Nanobody design against a DUF86 domain-containing protein

The target, a DUF86 domain-containing protein from Pseudomonadota: MKRAELRIPEYIAHILEAIGRIAQYTEAMDEESFLRNILVQDAVIRNIEVIGEAACNIERASPAFIADHHGTPWSTMIAMRNRVSHGYMTINFSLVWKTLQNDLPALAKPIRALRDHG

The starting nanobody, numbered sequentially like the target: QVQLVETGGGLVQPGGSLKLSCAASGSISDFEAVGWYRQAPGKQRELVATMFSGGSTISEDSVKGRFTISRDNAKNTVYLQMNSLKPEDTAVYYCNALEVAPKIKHYWGQGTQVTVSS

Every structure and effect described here comes from computational prediction, not from measurement.

1. How would you describe the impact of L98N, in the binder's CDR3, on binding? Negligible, the prediction says, so the start remains the running best. Leu98 packs against the target's Gly20, Ala23 and Gln24, whereas asparagine only grazes the last two. The pose shifts: the binder's Glu32 loses its salt bridge to the target's Arg115, while the binder's Asp30 finds one with Arg112. Such exchanges may offset the lost packing.

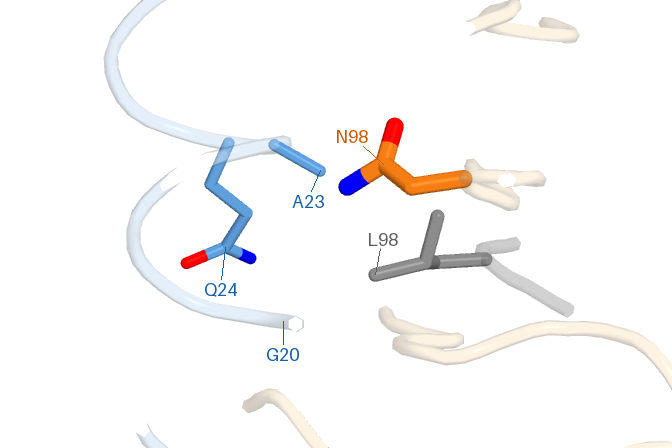
L98N beside the target's Gly20, Ala23 and Gln24, with the old side chain gray, the new one orange and target residues blue. Dashes in these pictures mark polar contacts in a single prediction; a bond that most other predictions lack is treated as absent in the text.

2. L98W: keep or toss, binding-wise? Toss; predicted binding worsens sharply, and no reliable pose emerges. Leucine lies close against a target helix at the small Gly20 and Ala23. Since the similarly sized asparagine is tolerated, the likely trouble is that tryptophan's double ring has no room.

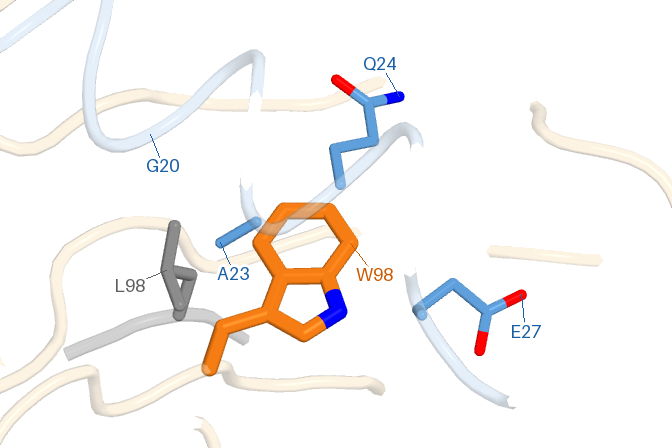
L98W with the target's Gly20, Ala23, Gln24 and Glu27.

3. True or false: the CDR2 variant with F52T and S56R would outperform the running best in binding the target. False; it is predicted to underperform badly, with no convincing placement. The binder's Phe52 covers the target's Glu17, Gly20, Arg21 and Gln24, and Ser56 hydrogen-bonds to Glu17. Threonine offers much less surface, and arginine is far longer than serine, but this pair cannot tell us which matters.

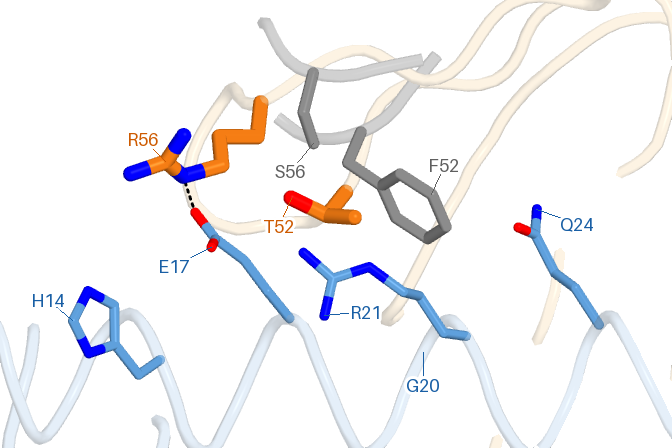
F52T and S56R near the target's Glu17, Gly20, Arg21 and Gln24.

4. True or false: E32D in CDR1, with V100I in CDR3, would cost the binder some of its binding. False; it gains predicted binding and becomes the running best. Glu32 packs on the target's Leu16 and pairs with Arg115, while the shorter aspartate pairs with Arg112. Val100 only brushes the target, but isoleucine, one carbon larger, settles against its hydrophobic Leu16 and Ile19. Either replacement could supply the gain, and both carry forward.

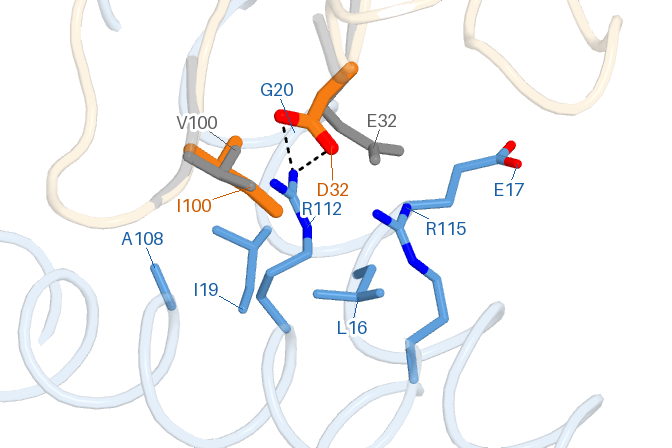
V100I and E32D with the target's Leu16, Ile19, Arg112 and Arg115.

5. What would F52L alone do to binding? Most likely great harm, as the model finds no dependable pose, so the binder keeps Phe52. Leucine is still hydrophobic, so greasiness alone seems insufficient. A flat ring can lie over the target's Gly20, which has no side chain, and reach Glu17, Arg21 and Gln24 in a way a branched chain probably cannot.

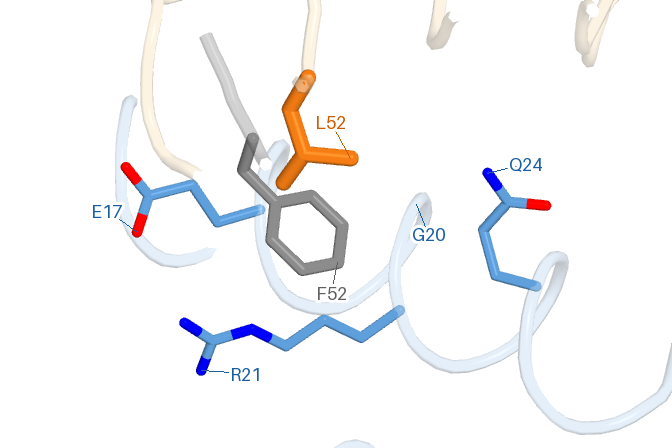
F52L facing the target's Glu17, Gly20, Arg21 and Gln24.

6. L98P with I100L: keep or toss? Toss; binding is expected to fall steeply, and the complex cannot be modelled with confidence. In the running best, these CDR3 residues cover the target from Leu16 and Ile19 to Ala23 and Gln24. Proline restricts the backbone and removes its amide hydrogen, making it the stronger suspect, although leucine also changes the shape at position 100.

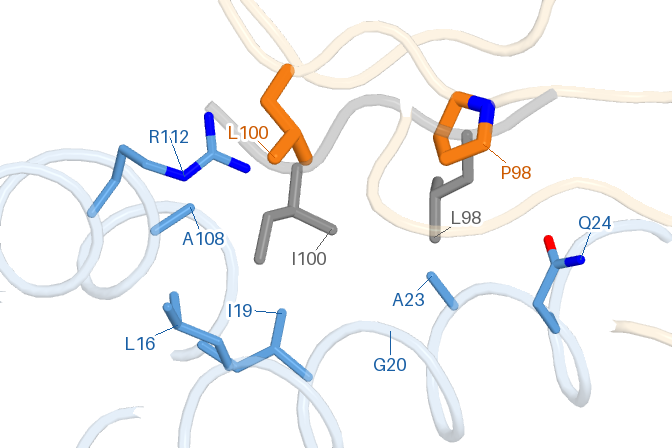
I100L and L98P laid onto the earlier design's pose, by the target's Leu16, Ile19, Gly20 and Gln24.

7. True or false: I100L with P102L would outperform the running best. False; it is predicted to underperform and is dropped. Leu100 still touches the target's Ile19 but trades Leu16 for Ala108. Leu102 packs on the target's Lys109, which proline hardly reaches. These contacts do not clearly explain the decline, though the surviving pose points further toward Pro98 as the previous round's problem.

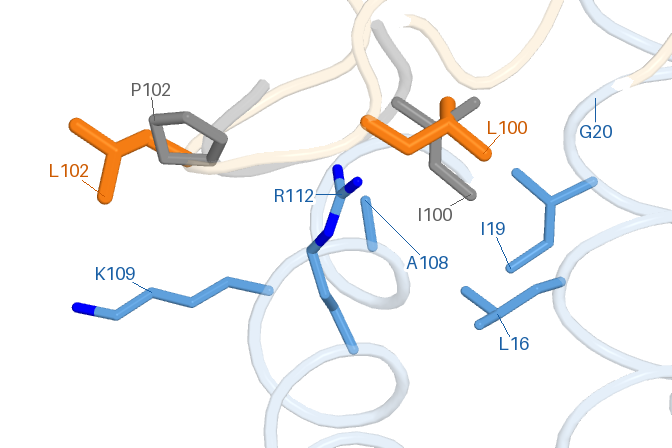
I100L and P102L with the target's Leu16, Ile19, Ala108 and Lys109.

8. True or false: F52T with S56T would cost the binder some of its binding. True; the predicted loss is large, and no trustworthy pose remains. Threonine at 56 retains a hydroxyl that could serve the target's Glu17, so it is the milder replacement. Losing the Phe52 ring is the likelier cause, since F52L alone does similar damage.

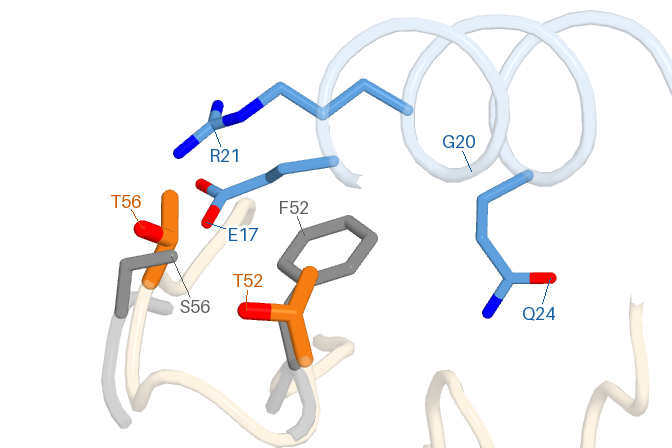
F52T and S56T laid onto the earlier design's pose, near the target's Glu17, Gly20, Arg21 and Gln24.

9. How would you describe the impact of P102D, in CDR3, on binding? Positive, by prediction, and this is the new running best. Like proline, aspartate scarcely touches the target's Lys109, so direct contact does not explain the gain. Elsewhere, the binder's Ser56 adds a hydrogen bond to Arg21, its Ala33 meets Gln24 and its Arg45 meets Ala28, while some packing is lost, including Ile100's on Leu16. A freer loop, or a negative charge near the lysine, may help.

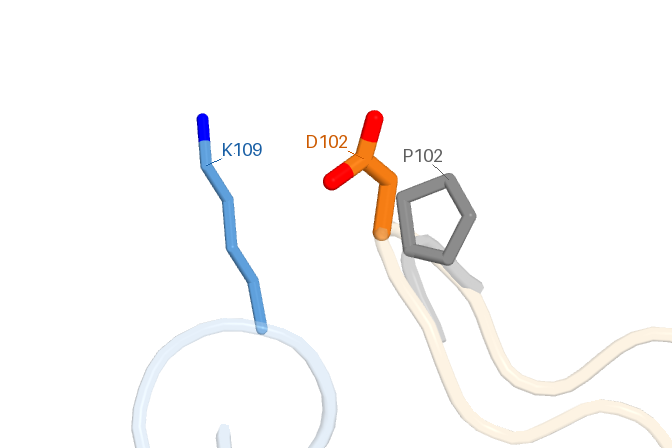
P102D beside the target's Lys109.

10. T50P with I100P: keep or toss, binding-wise? Toss; modelled binding worsens greatly, with no credible pose. The binder's Thr50 hydrogen-bonds to the target's Gln24, and proline has no hydroxyl to do so. Ile100 now packs on the target's Ile19 and Ala108 and makes a backbone hydrogen bond to Arg112. Either proline could distort the backbone that supports these contacts.

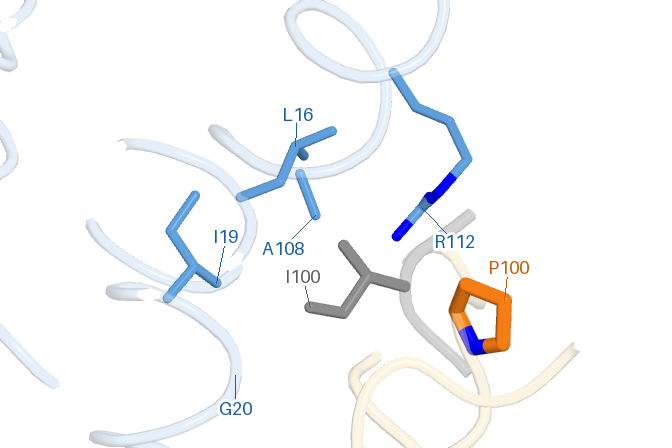
I100P among the target's Leu16, Ile19, Ala108 and Arg112.

11. True or false: S56I with I104P would outperform the running best. False; it is predicted to fall far short, and its placement is uncertain. Isoleucine cannot make Ser56's hydrogen bonds to the target's Glu17 and Arg21. Meanwhile the binder's Ile104, in CDR3, rests on the target's hydrophobic Ile19, Leu104 and Pro105, which the more compact proline may fail to cover. Either loss could be responsible.

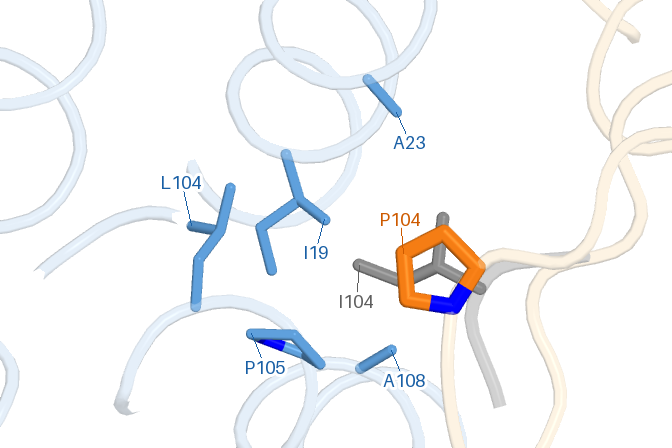
I104P with the target's Ile19, Leu104 and Pro105.

12. True or false: S56Y with I104W would cost the binder some of its binding. True; much is predicted to be lost, along with any well-defined pose. Tyrosine carries its hydroxyl much farther out than Ser56 does, and tryptophan may overfill the space Ile104 occupies by the target's Ile19, Leu104 and Pro105. Both positions may need a close fit, though neither is tested alone.

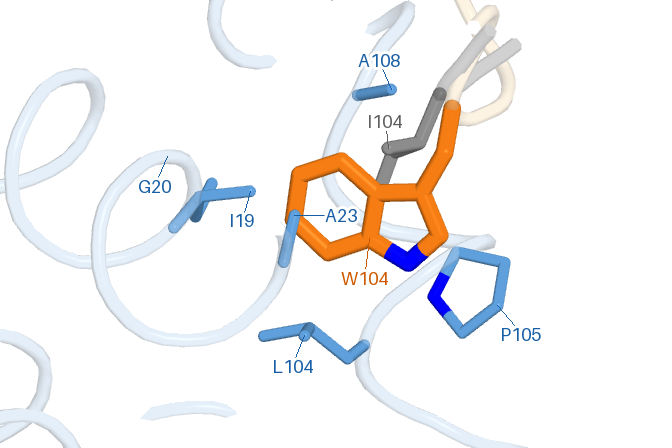
I104W laid onto the earlier design's pose, by the target's Ile19, Leu104 and Pro105.

13. What impact would D32E and A101V have on binding? Most likely a negative one, so neither is kept. Restoring glutamate trades the salt bridge with the target's Arg112 for packing on Leu16. In CDR3, Val101 preserves alanine's backbone hydrogen bond to the target's Lys109. The missing charge pair is the more visible explanation, but valine's extra bulk could contribute.

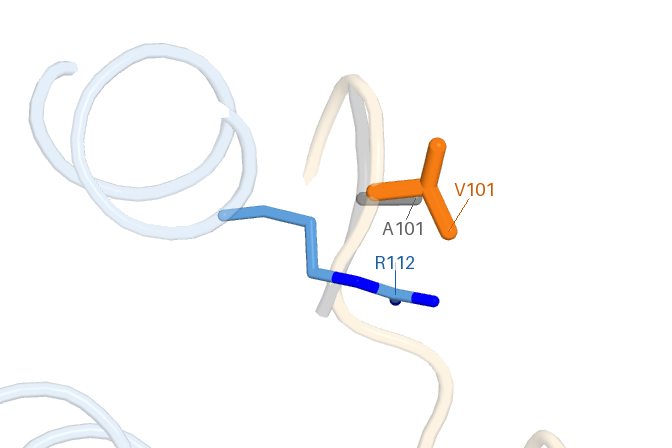
A101V next to the target's Arg112.

14. D32Y with H106D: keep or toss? Toss; predicted binding drops heavily, and the model cannot place the binder securely. Tyrosine lacks the charge that pairs Asp32 with the target's Arg112. The binder's His106, in CDR3, packs on the target's Ala23 and Glu27 and hydrogen-bonds to Gln24 and Glu27, so aspartate there would put one acid beside another. Both replacements plausibly hurt.

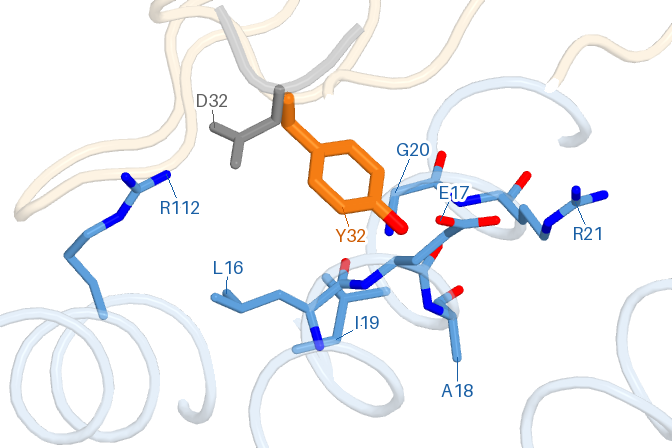
D32Y laid onto the earlier design's pose, with the target's Leu16, Glu17 and Arg112.

15. True or false: returning to two starting residues, through I100V and D102P, would outperform the running best. False; the variant is expected to underperform and is set aside. Valine holds on to the target's Ile19 but loses Ala108 and the backbone bond to Arg112. Pro102 makes little contact, and neighbouring Ala101 exchanges its backbone bond to the target's Lys109 for packing on Ala108 and Arg112. The decline fits the earlier gain from P102D, leaving valine's share unclear.

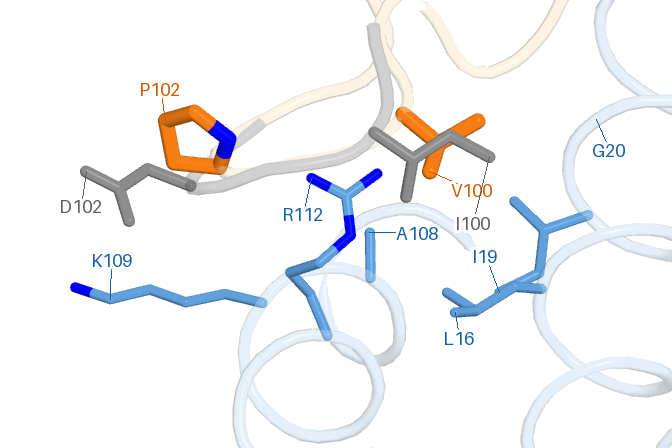
I100V and D102P with the target's Ile19, Ala108, Lys109 and Arg112.

16. True or false: A33P, in CDR1, would cost the binder some of its binding. True; the computed loss is severe, no pose is reliable, and Ala33 stays. This alanine packs on the target's Gln24, yet that contact comes and goes in designs that retain their pose. Proline therefore probably does its harm by crowding the site or bending the backbone next to Asp32.

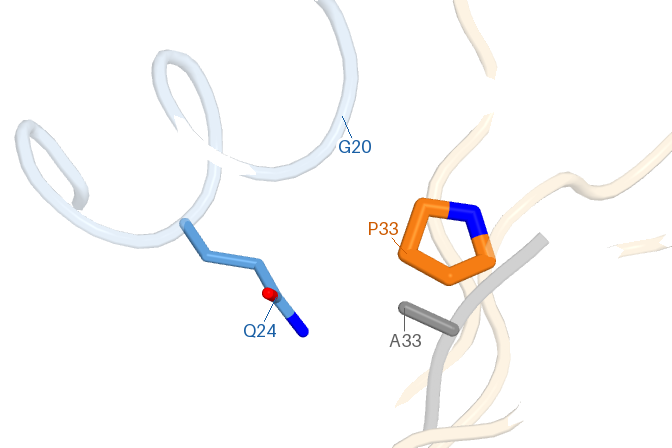
A33P near the target's Gly20 and Gln24.

The best design overall comes from round 9 and carries E32D, V100I and P102D. It is predicted to bind far better than the start, with a confidently modelled interface.

Its sequence: QVQLVETGGGLVQPGGSLKLSCAASGSISDFDAVGWYRQAPGKQRELVATMFSGGSTISEDSVKGRFTISRDNAKNTVYLQMNSLKPEDTAVYYCNALEIADKIKHYWGQGTQVTVSS

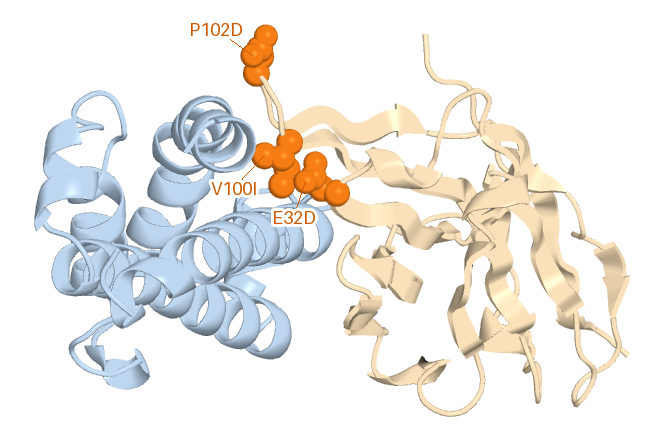
The final complex, with the target pale blue, the binder pale orange and the side chains that differ from the start as orange spheres.

What, then, does this target want? The predictions favor a binder that closely covers the helix around the target's Gly20 and Gln24. That means an aromatic ring at binder position 52 and a modest side chain, leucine or asparagine, at 98. The binder's Tyr37, Thr50, Asn96 and His106 all hydrogen-bond to the target's Gln24, while the small Ser56 serves Glu17 and Arg21.

On the neighbouring hydrophobic patch, formed by the target's Ile19, Leu104, Pro105 and Ala108, the predictions favor isoleucine at binder positions 100 and 104. Near the target's basic Arg112 and Lys109, they favor aspartate at 32, which forms a salt bridge, and at 102, whose benefit appears indirect. Of these three replacements from the start, only P102D is shown to help on its own.

The predictions argue against removing the ring at 52, putting tryptophan at 98 or placing proline at 33. With less certainty, because the replacements come in pairs, they also discourage proline at 50, 98, 100 or 104, bulky residues at 32, 56 or 104, and an acid at 106 facing the target's Glu27.